User: A tyrosine, two residues ahead of a proline, marks the β-sheet site on my target, a DUF4738 domain-containing protein from Bacteroidaceae.

Target sequence: MMKNIVYMLACVSVLFLSACSSKSKDGSDMQVLMQDSTEVAGPQRMQVSDVKTTFTYKGKEYRSSVVRQPDESLPVVTDEQGGKFIDNRITLRIMSGGKQVVDKVFTKESFASLVDARFMKYAILEGLVFDQTTPGGMIYAASVCYPQSDLYVPIRLTITADGNISMAKEELMEDYQPDSIR

Starting 70-residue minibinder: MSEEERELAAEMAEYLVGKNYEAFAEAAREFGASEEQIREFLEFFQESGYEGAFYPAYRFAVHFIESLKQ

Here is the predicted structure of the unmutated complex.
Amino acid sequence: MMKNIVYMLACVSVLFLSACSSKSKDGSDMQVLMQDSTEVAGPQRMQVSDVKTTFTYKGKEYRSSVVRQPDESLPVVTDEQGGKFIDNRITLRIMSGGKQVVDKVFTKESFASLVDARFMKYAILEGLVFDQTTPGGMIYAASVCYPQSDLYVPIRLTITADGNISMAKEELMEDYQPDSIR
Amino acid sequence: MSEEERELAAEMAEYLVGKNYEAFAEAAREFGASEEQIREFLEFFQESGYEGAFYPAYRFAVHFIESLKQ
Repeated sequence: MMKNIVYMLACVSVLFLSACSSKSKDGSDMQVLMQDSTEVAGPQRMQVSDVKTTFTYKGKEYRSSVVRQPDESLPVVTDEQGGKFIDNRITLRIMSGGKQVVDKVFTKESFASLVDARFMKYAILEGLVFDQTTPGGMIYAASVCYPQSDLYVPIRLTITADGNISMAKEELMEDYQPDSIR
Repeated sequence: MSEEERELAAEMAEYLVGKNYEAFAEAAREFGASEEQIREFLEFFQESGYEGAFYPAYRFAVHFIESLKQ
């Protein structure tokens, strides 16, 4: 009874509670100043992201904040066509009961043991998102990717109630395995 | 989650990354989403900063589909 409802509520809570930001935009005025089909002058950046999630894990409420920011102190990534990209740092904060469970900064180098060095050279830290809860922990999904491409390394983070983080490369499901590293 | 649902999640992620929100909404309706569920998801996604990020978009699509199966 309650277990099935809790799982569904947790998934629903992630979607609903994440919608607390409603900032309007002001970017449309600028289209006269931009060239349509060419690269922007200077290195390209991902948007700042600040995703907040509330979920229940083992009967306790957890509040999660994941902030991705371009970080110009990190080495600029240059792709094979000479495109330049600013890499990101990601800050994960998890609170429960007024106590800090996790407060950790990630860069792509945080995952160096899981990502081939040749891939890492051309990659950026693309994202870190809450995924789900399991009996083994709070699961987060990370992606180290070639910028603006579908070539990525999926990484699973498993976080315990006391804030221990373990990481592993996510195996692709047999139903969805392209022939490339994509 | 079924193989068909995983394929739908991947299809949805491609629409989301490509900003084809009309195709996303049509796929979501065919799976049974209400217009309110679609609107709320798209508002979340567009403000998340993950436009253009396939794997994060795929994970969001998976959880969207799971939320619709209540």

Reply: All structures and outcomes here are model predictions, untested by experiment. That tyrosine is the target's Y152, and the binder meets the sheet mainly through its fourth helix and the preceding loop. Each mutation changes the binder and is judged against the reference, the best design so far.

User: Would F60R strengthen the binder's grip?

Reply: No, the predicted grip is far weaker. F60, in helix 4, rests against target V129, whereas the arginine mutant finds no reliable placement. A charged group probably suits this nonpolar contact poorly.

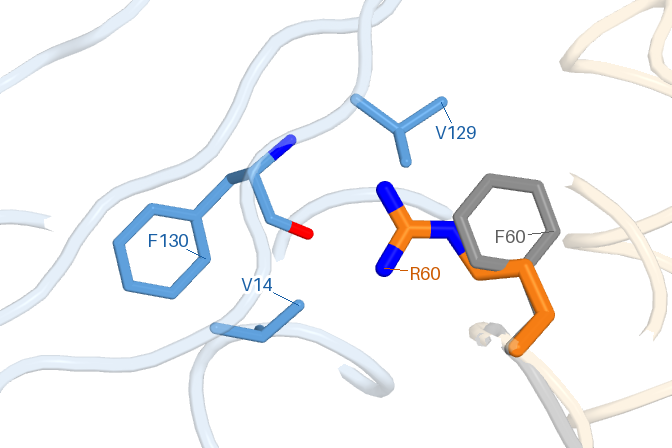
F60R overlaid on the reference pose near target V129 and F130, with the old side chain gray, the new one orange and target residues blue. Dashes in these pictures mark polar contacts in a single prediction; the discussion ignores those that don't recur across predictions.

User: Is F44Y likely to gain or lose affinity?

Reply: Likely to lose it. F44, in helix 3, lies against target V51, but tyrosine only grazes V51, K52 and T53. The binder shifts, and its A10 leaves target Y176. The hydroxyl may interfere with close packing.

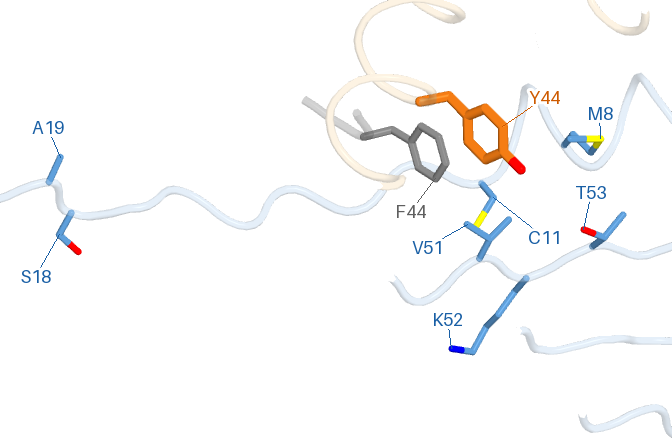
F44Y with target V51, K52 and T53.

User: True or false: E3F changes binding very little.

Reply: True, as modelled, so E3 stays. The pose moves, but neither side chain makes lasting target contact from this spot in helix 1, leaving the ring nothing to grip.

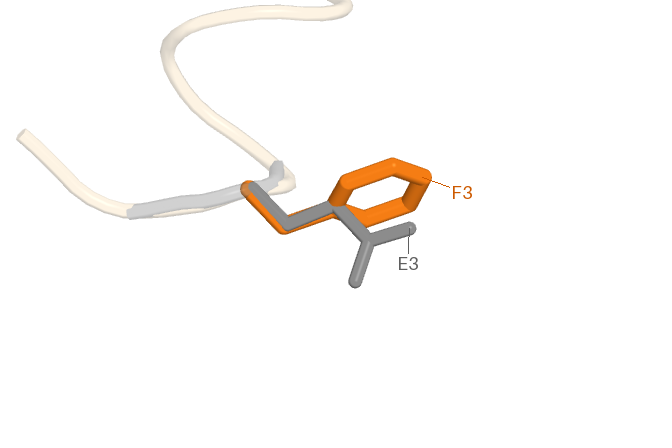
E3F, with no target residue close enough to draw.

User: Tell me if S67Y compromises binding.

Reply: It doesn't; predicted binding strengthens, and this mutant becomes the reference. S67, late in helix 4, has no steady partner, and tyrosine merely brushes target N4. The benefit may come from repositioning: binder F54 gains a backbone hydrogen bond to target E126, while binder Y55 and P56 settle against target A142 and E126, respectively. Binder F44 leaves target V51.

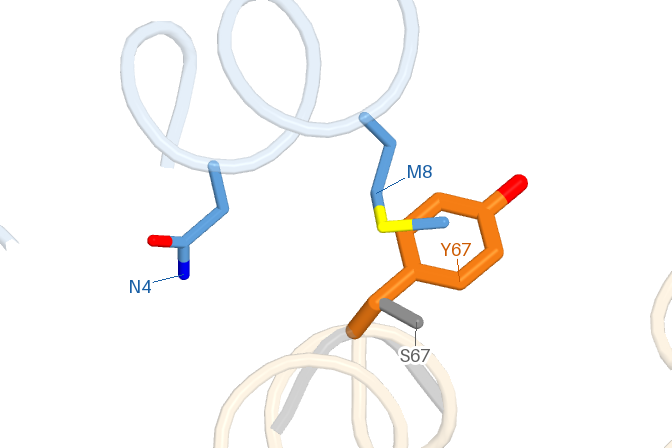
S67Y with target N4 and M8.

User: Would E14A tighten the grip?

Reply: No, it is predicted to loosen it. Neither residue at this helix 1 position holds the target steadily, so direct contacts don't explain the loss. The binder shifts, however, and its F54 and P56 lose their new links to target E126.

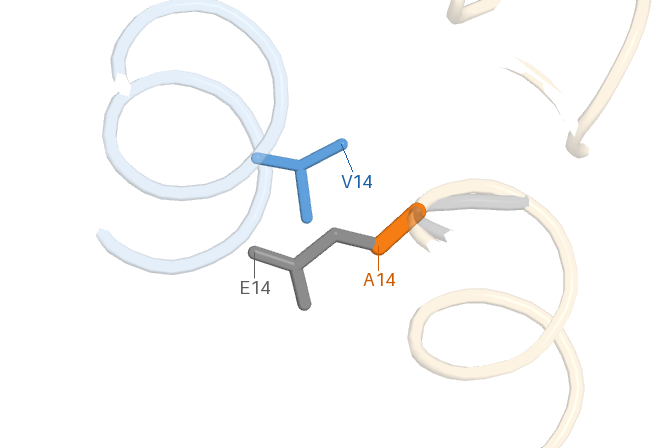
E14A near target V14.

User: Assess whether H63L gains or loses affinity.

Reply: Likely neither, and H63 is kept. In helix 4, it hydrogen-bonds to the backbone and side chain of target D131 and touches Q132. Leucine cannot make those bonds and leans on target I5 and M8 instead. Binder F44 and R59 also pick up target V51 and V129, so nonpolar contacts may offset the polar losses.

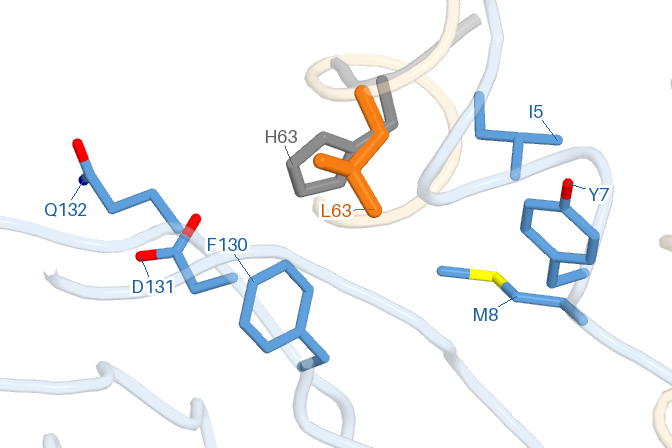
H63L with target I5, M8, D131 and Q132.

User: True or false: F44M makes little difference to binding.

Reply: False; modelled binding deteriorates. In this reference F44 sits against target C11, while flexible methionine keeps no steady contact. Together with F44Y, this suggests a preference for a rigid, wholly nonpolar ring.

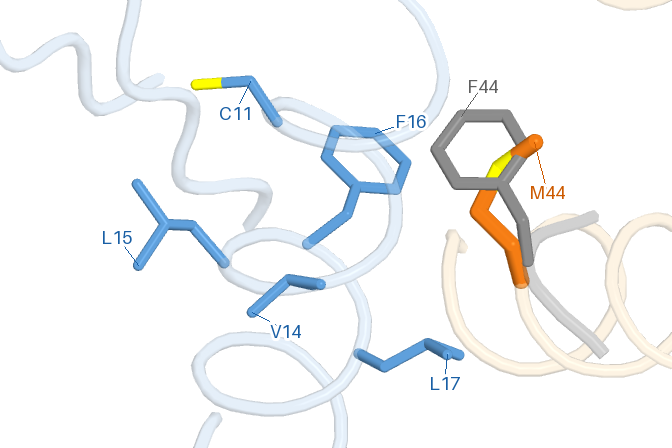
F44M with target C11, V14 and L15.

User: Does Y55M compromise binding?

Reply: Yes, severely, according to the prediction. Y55, in helix 4, spans target A141, A142, S143, Y152 and P154. Methionine keeps most of these and adds V129, but misses P154. As the pose shifts, binder F54 and P56 lose target E126, and binder Y50 loses its hydrogen bond to the target's L128 backbone. A broad ring probably seats the helix better than a thin chain.

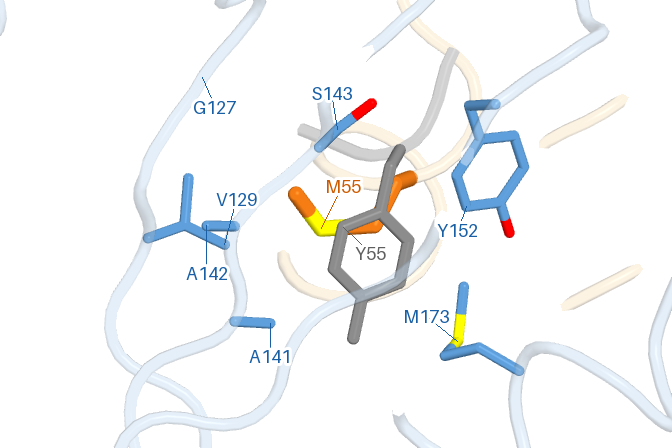
Y55M with target V129, A141, A142, S143 and Y152.

User: Would P56Y improve the hold?

Reply: No, the computed hold is much weaker. P56 fits against target E126, and with tyrosine no convincing bound arrangement emerges. The large ring may not fit so near the sheet, and proline's backbone constraint is gone.

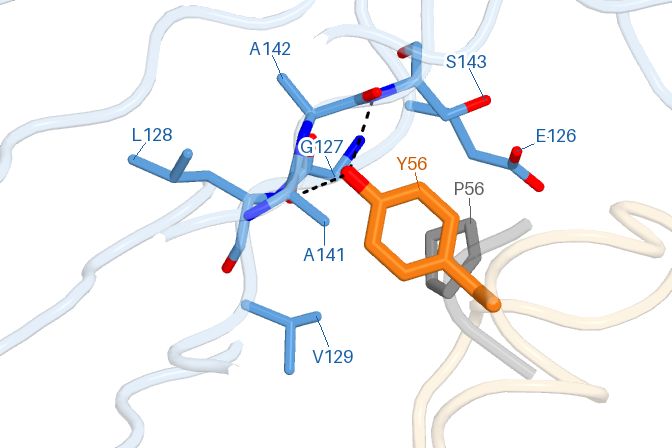
P56Y with target E126, G127, L128 and V129.

User: Should Y55D gain or lose affinity?

Reply: It is expected to lose a great deal. Tyrosine covers the patch from target A141 to P154, while the aspartate mutant has no dependable pose. Short and charged, aspartate presumably cannot cover that largely nonpolar surface and is costly to bury.

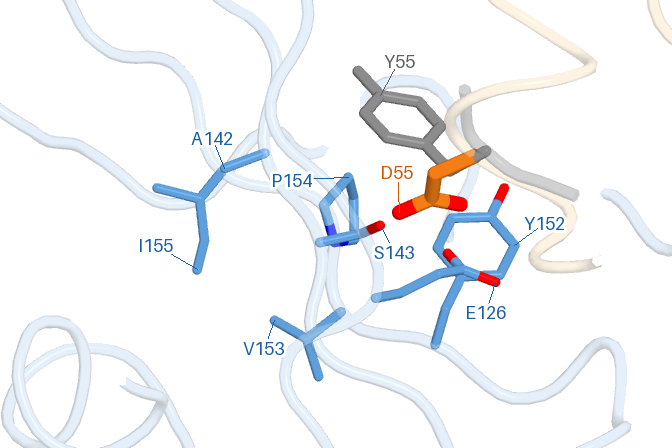
Y55D overlaid on the reference pose near target A142, S143, Y152 and P154.

User: True or false: F60Y leaves binding much as it is.

Reply: False; predicted binding improves greatly, and F60Y joins S67Y in the reference. Tyrosine keeps phenylalanine's contact with target V129, and a shift returns binder F44 to target V51. Unlike arginine, it preserves the aromatic ring. No hydrogen bond from its hydroxyl to the target appears, so the size of the gain is not fully explained.

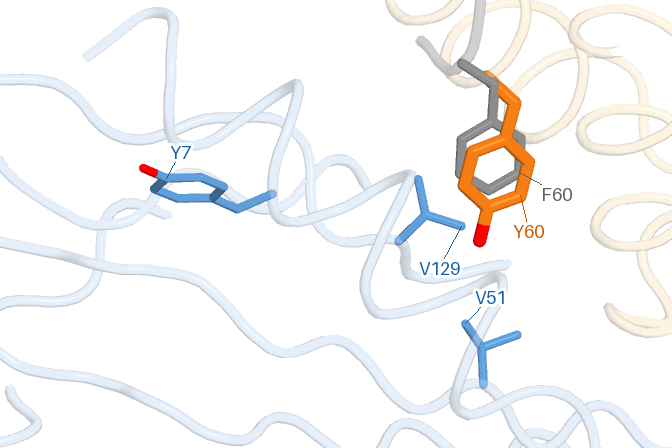
F60Y with target Y7, V51 and V129.

User: Tell me if E51H compromises binding.

Reply: Yes, in the model it does. Both side chains only skim target Q47 from the binder's loop, so the cost looks indirect. In the shifted pose, binder Y50 leaves target S49, and binder F54 loses both its bond to target E126 and its contact with D150.

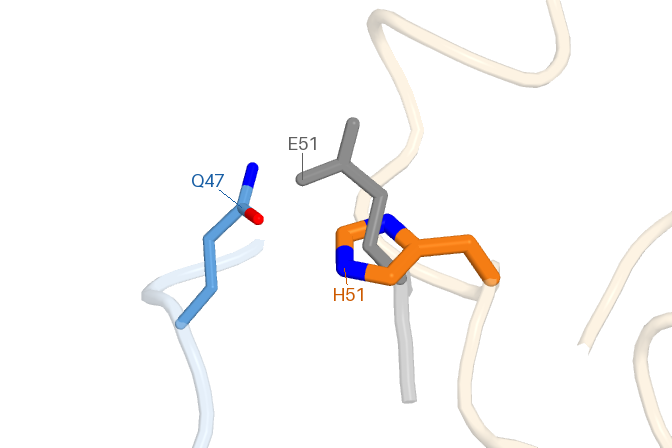
E51H with target Q47.

User: Would Y58N strengthen binding?

Reply: No, predicted binding weakens. Y58, in helix 4, lightly touches target Y176, and asparagine has no steady partner. Binder Y55 gains target A141, but binder Y50 loses target S49 and R68, and the F54 bond to target E126 breaks. The ring may help hold the binder in position.

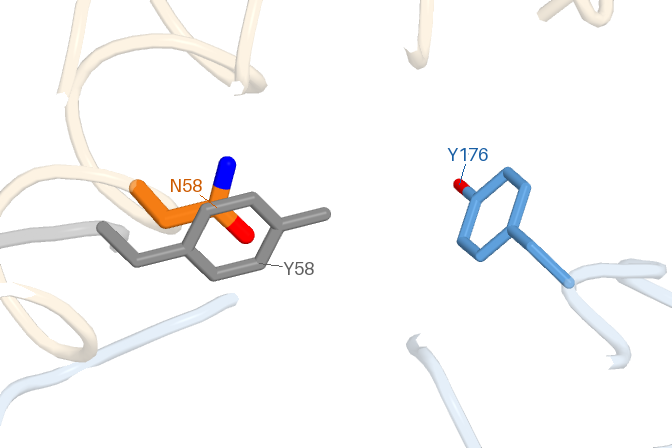
Y58N with target Y176.

User: Assess which way Y50E moves affinity.

Reply: A gain is predicted, and Y50E enters the reference. In the loop, Y50 lies against target S49, R68, G127 and V129 and hydrogen-bonds to the L128 backbone. Glutamate trades all this for a hydrogen bond to S49 and a salt bridge with R68, so charge pairing seems worth more here than bulk. Binder Y55 also gains a backbone bond to target E126 and contact with A141, although binder E14 now approaches the like-charged target D150.

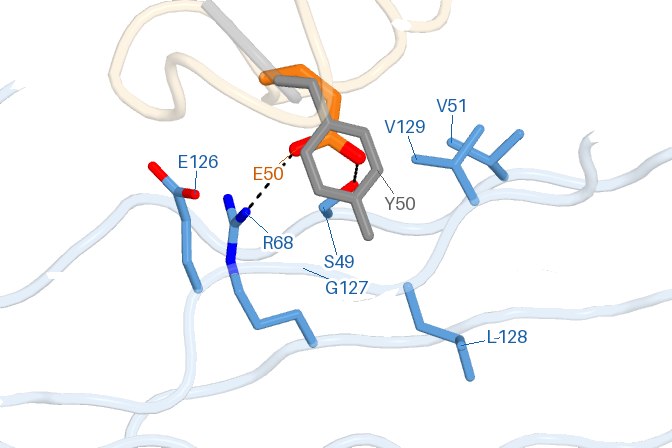
Y50E with target S49, R68, L128 and V129.

User: True or false: P56L hardly affects binding.

Reply: False; computed binding deteriorates sharply. Proline now nestles against target E126 and V129, and the leucine mutant cannot be placed with confidence. Since tyrosine fares similarly, the position probably needs proline's compact shape or rigidity more than a larger hydrophobic surface.

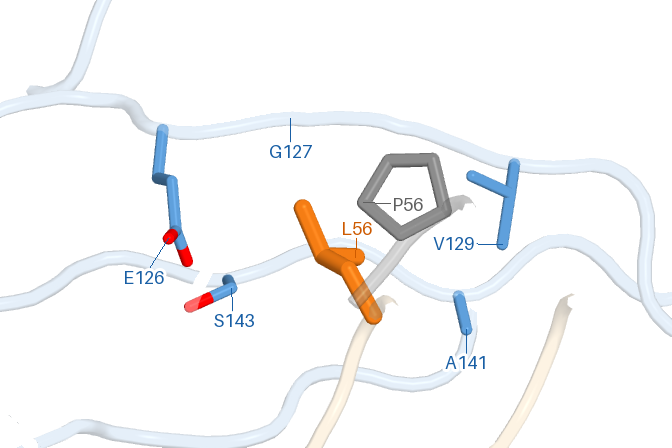
P56L with target E126, G127 and V129.

User: Is binding compromised by R59Q?

Reply: Yes, it is expected to suffer. Glutamine keeps this helix 4 arginine's contacts with target V129 and A141 but loses the salt bridge to D131, the likely cause. Binder H63 also swaps its bond to the D131 side chain for one to the target's F130 backbone, and binder E51 loses a hydrogen bond to target Q47.

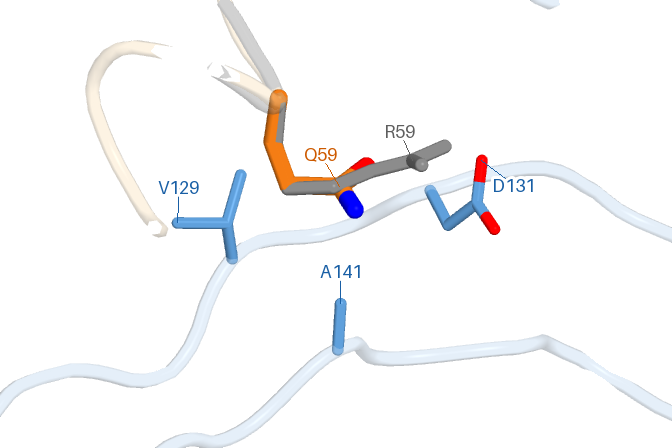
R59Q with target V129, D131 and A141.

User: Would G49N give a firmer grip?

Reply: No, the modelled grip is far weaker. Asparagine keeps this loop glycine's backbone bond to target R68, adds bonds to the target's S13 and V48 backbones, and touches Q47 and S49. Yet the binder moves, and its E50 and E51 lose their hydrogen bonds to target S49 and Q47. The loop may need glycine's small size or backbone freedom.

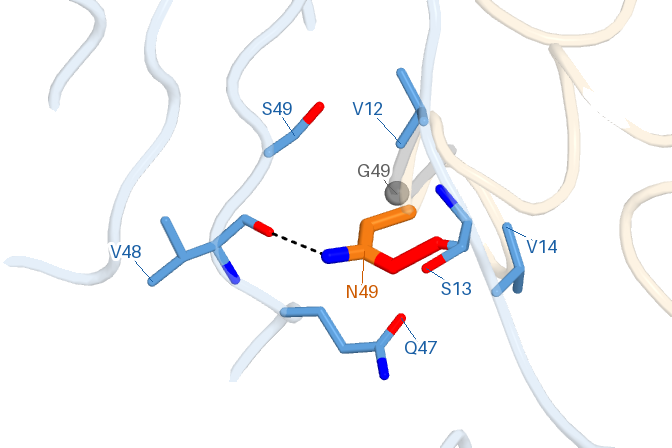
G49N with target S13, Q47, V48 and S49.

User: Which design is best overall?

Reply: Y50E/F60Y/S67Y, which is predicted to bind far better than the starting design, with a confidently modelled interface.

Final sequence: MSEEERELAAEMAEYLVGKNYEAFAEAAREFGASEEQIREFLEFFQESGEEGAFYPAYRYAVHFIEYLKQ

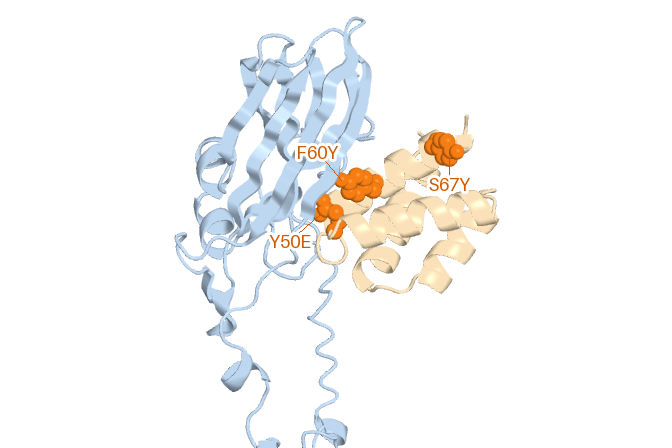
The final complex, with the target pale blue, the binder pale orange and the side chains changed from the start as orange spheres.

User: What does this target want from a binder?

Reply: The predictions favor a closely fitted nonpolar center. Binder position 55 wants an aromatic ring over target A141, A142, S143, Y152 and P154, and position 56 wants proline against target E126 and V129. Position 60 favors tyrosine on target V129, and position 44 phenylalanine by target V51.

Around that center they favor opposite charges, binder E50 with target R68 and binder R59 with target D131, plus glycine at 49. Binder E14, E51, Y58 and Y67 seem to help indirectly, perhaps by preserving a pose in which binder F54's backbone bonds to target E126. Positions 3 and 63 tolerate the substitutions tried.

The predictions argue against aspartate at 55, arginine at 60, methionine at 44 or 55, and larger side chains at 49 or 56. Extra contacts at one position can cost more than they bring if they displace the rest of the interface.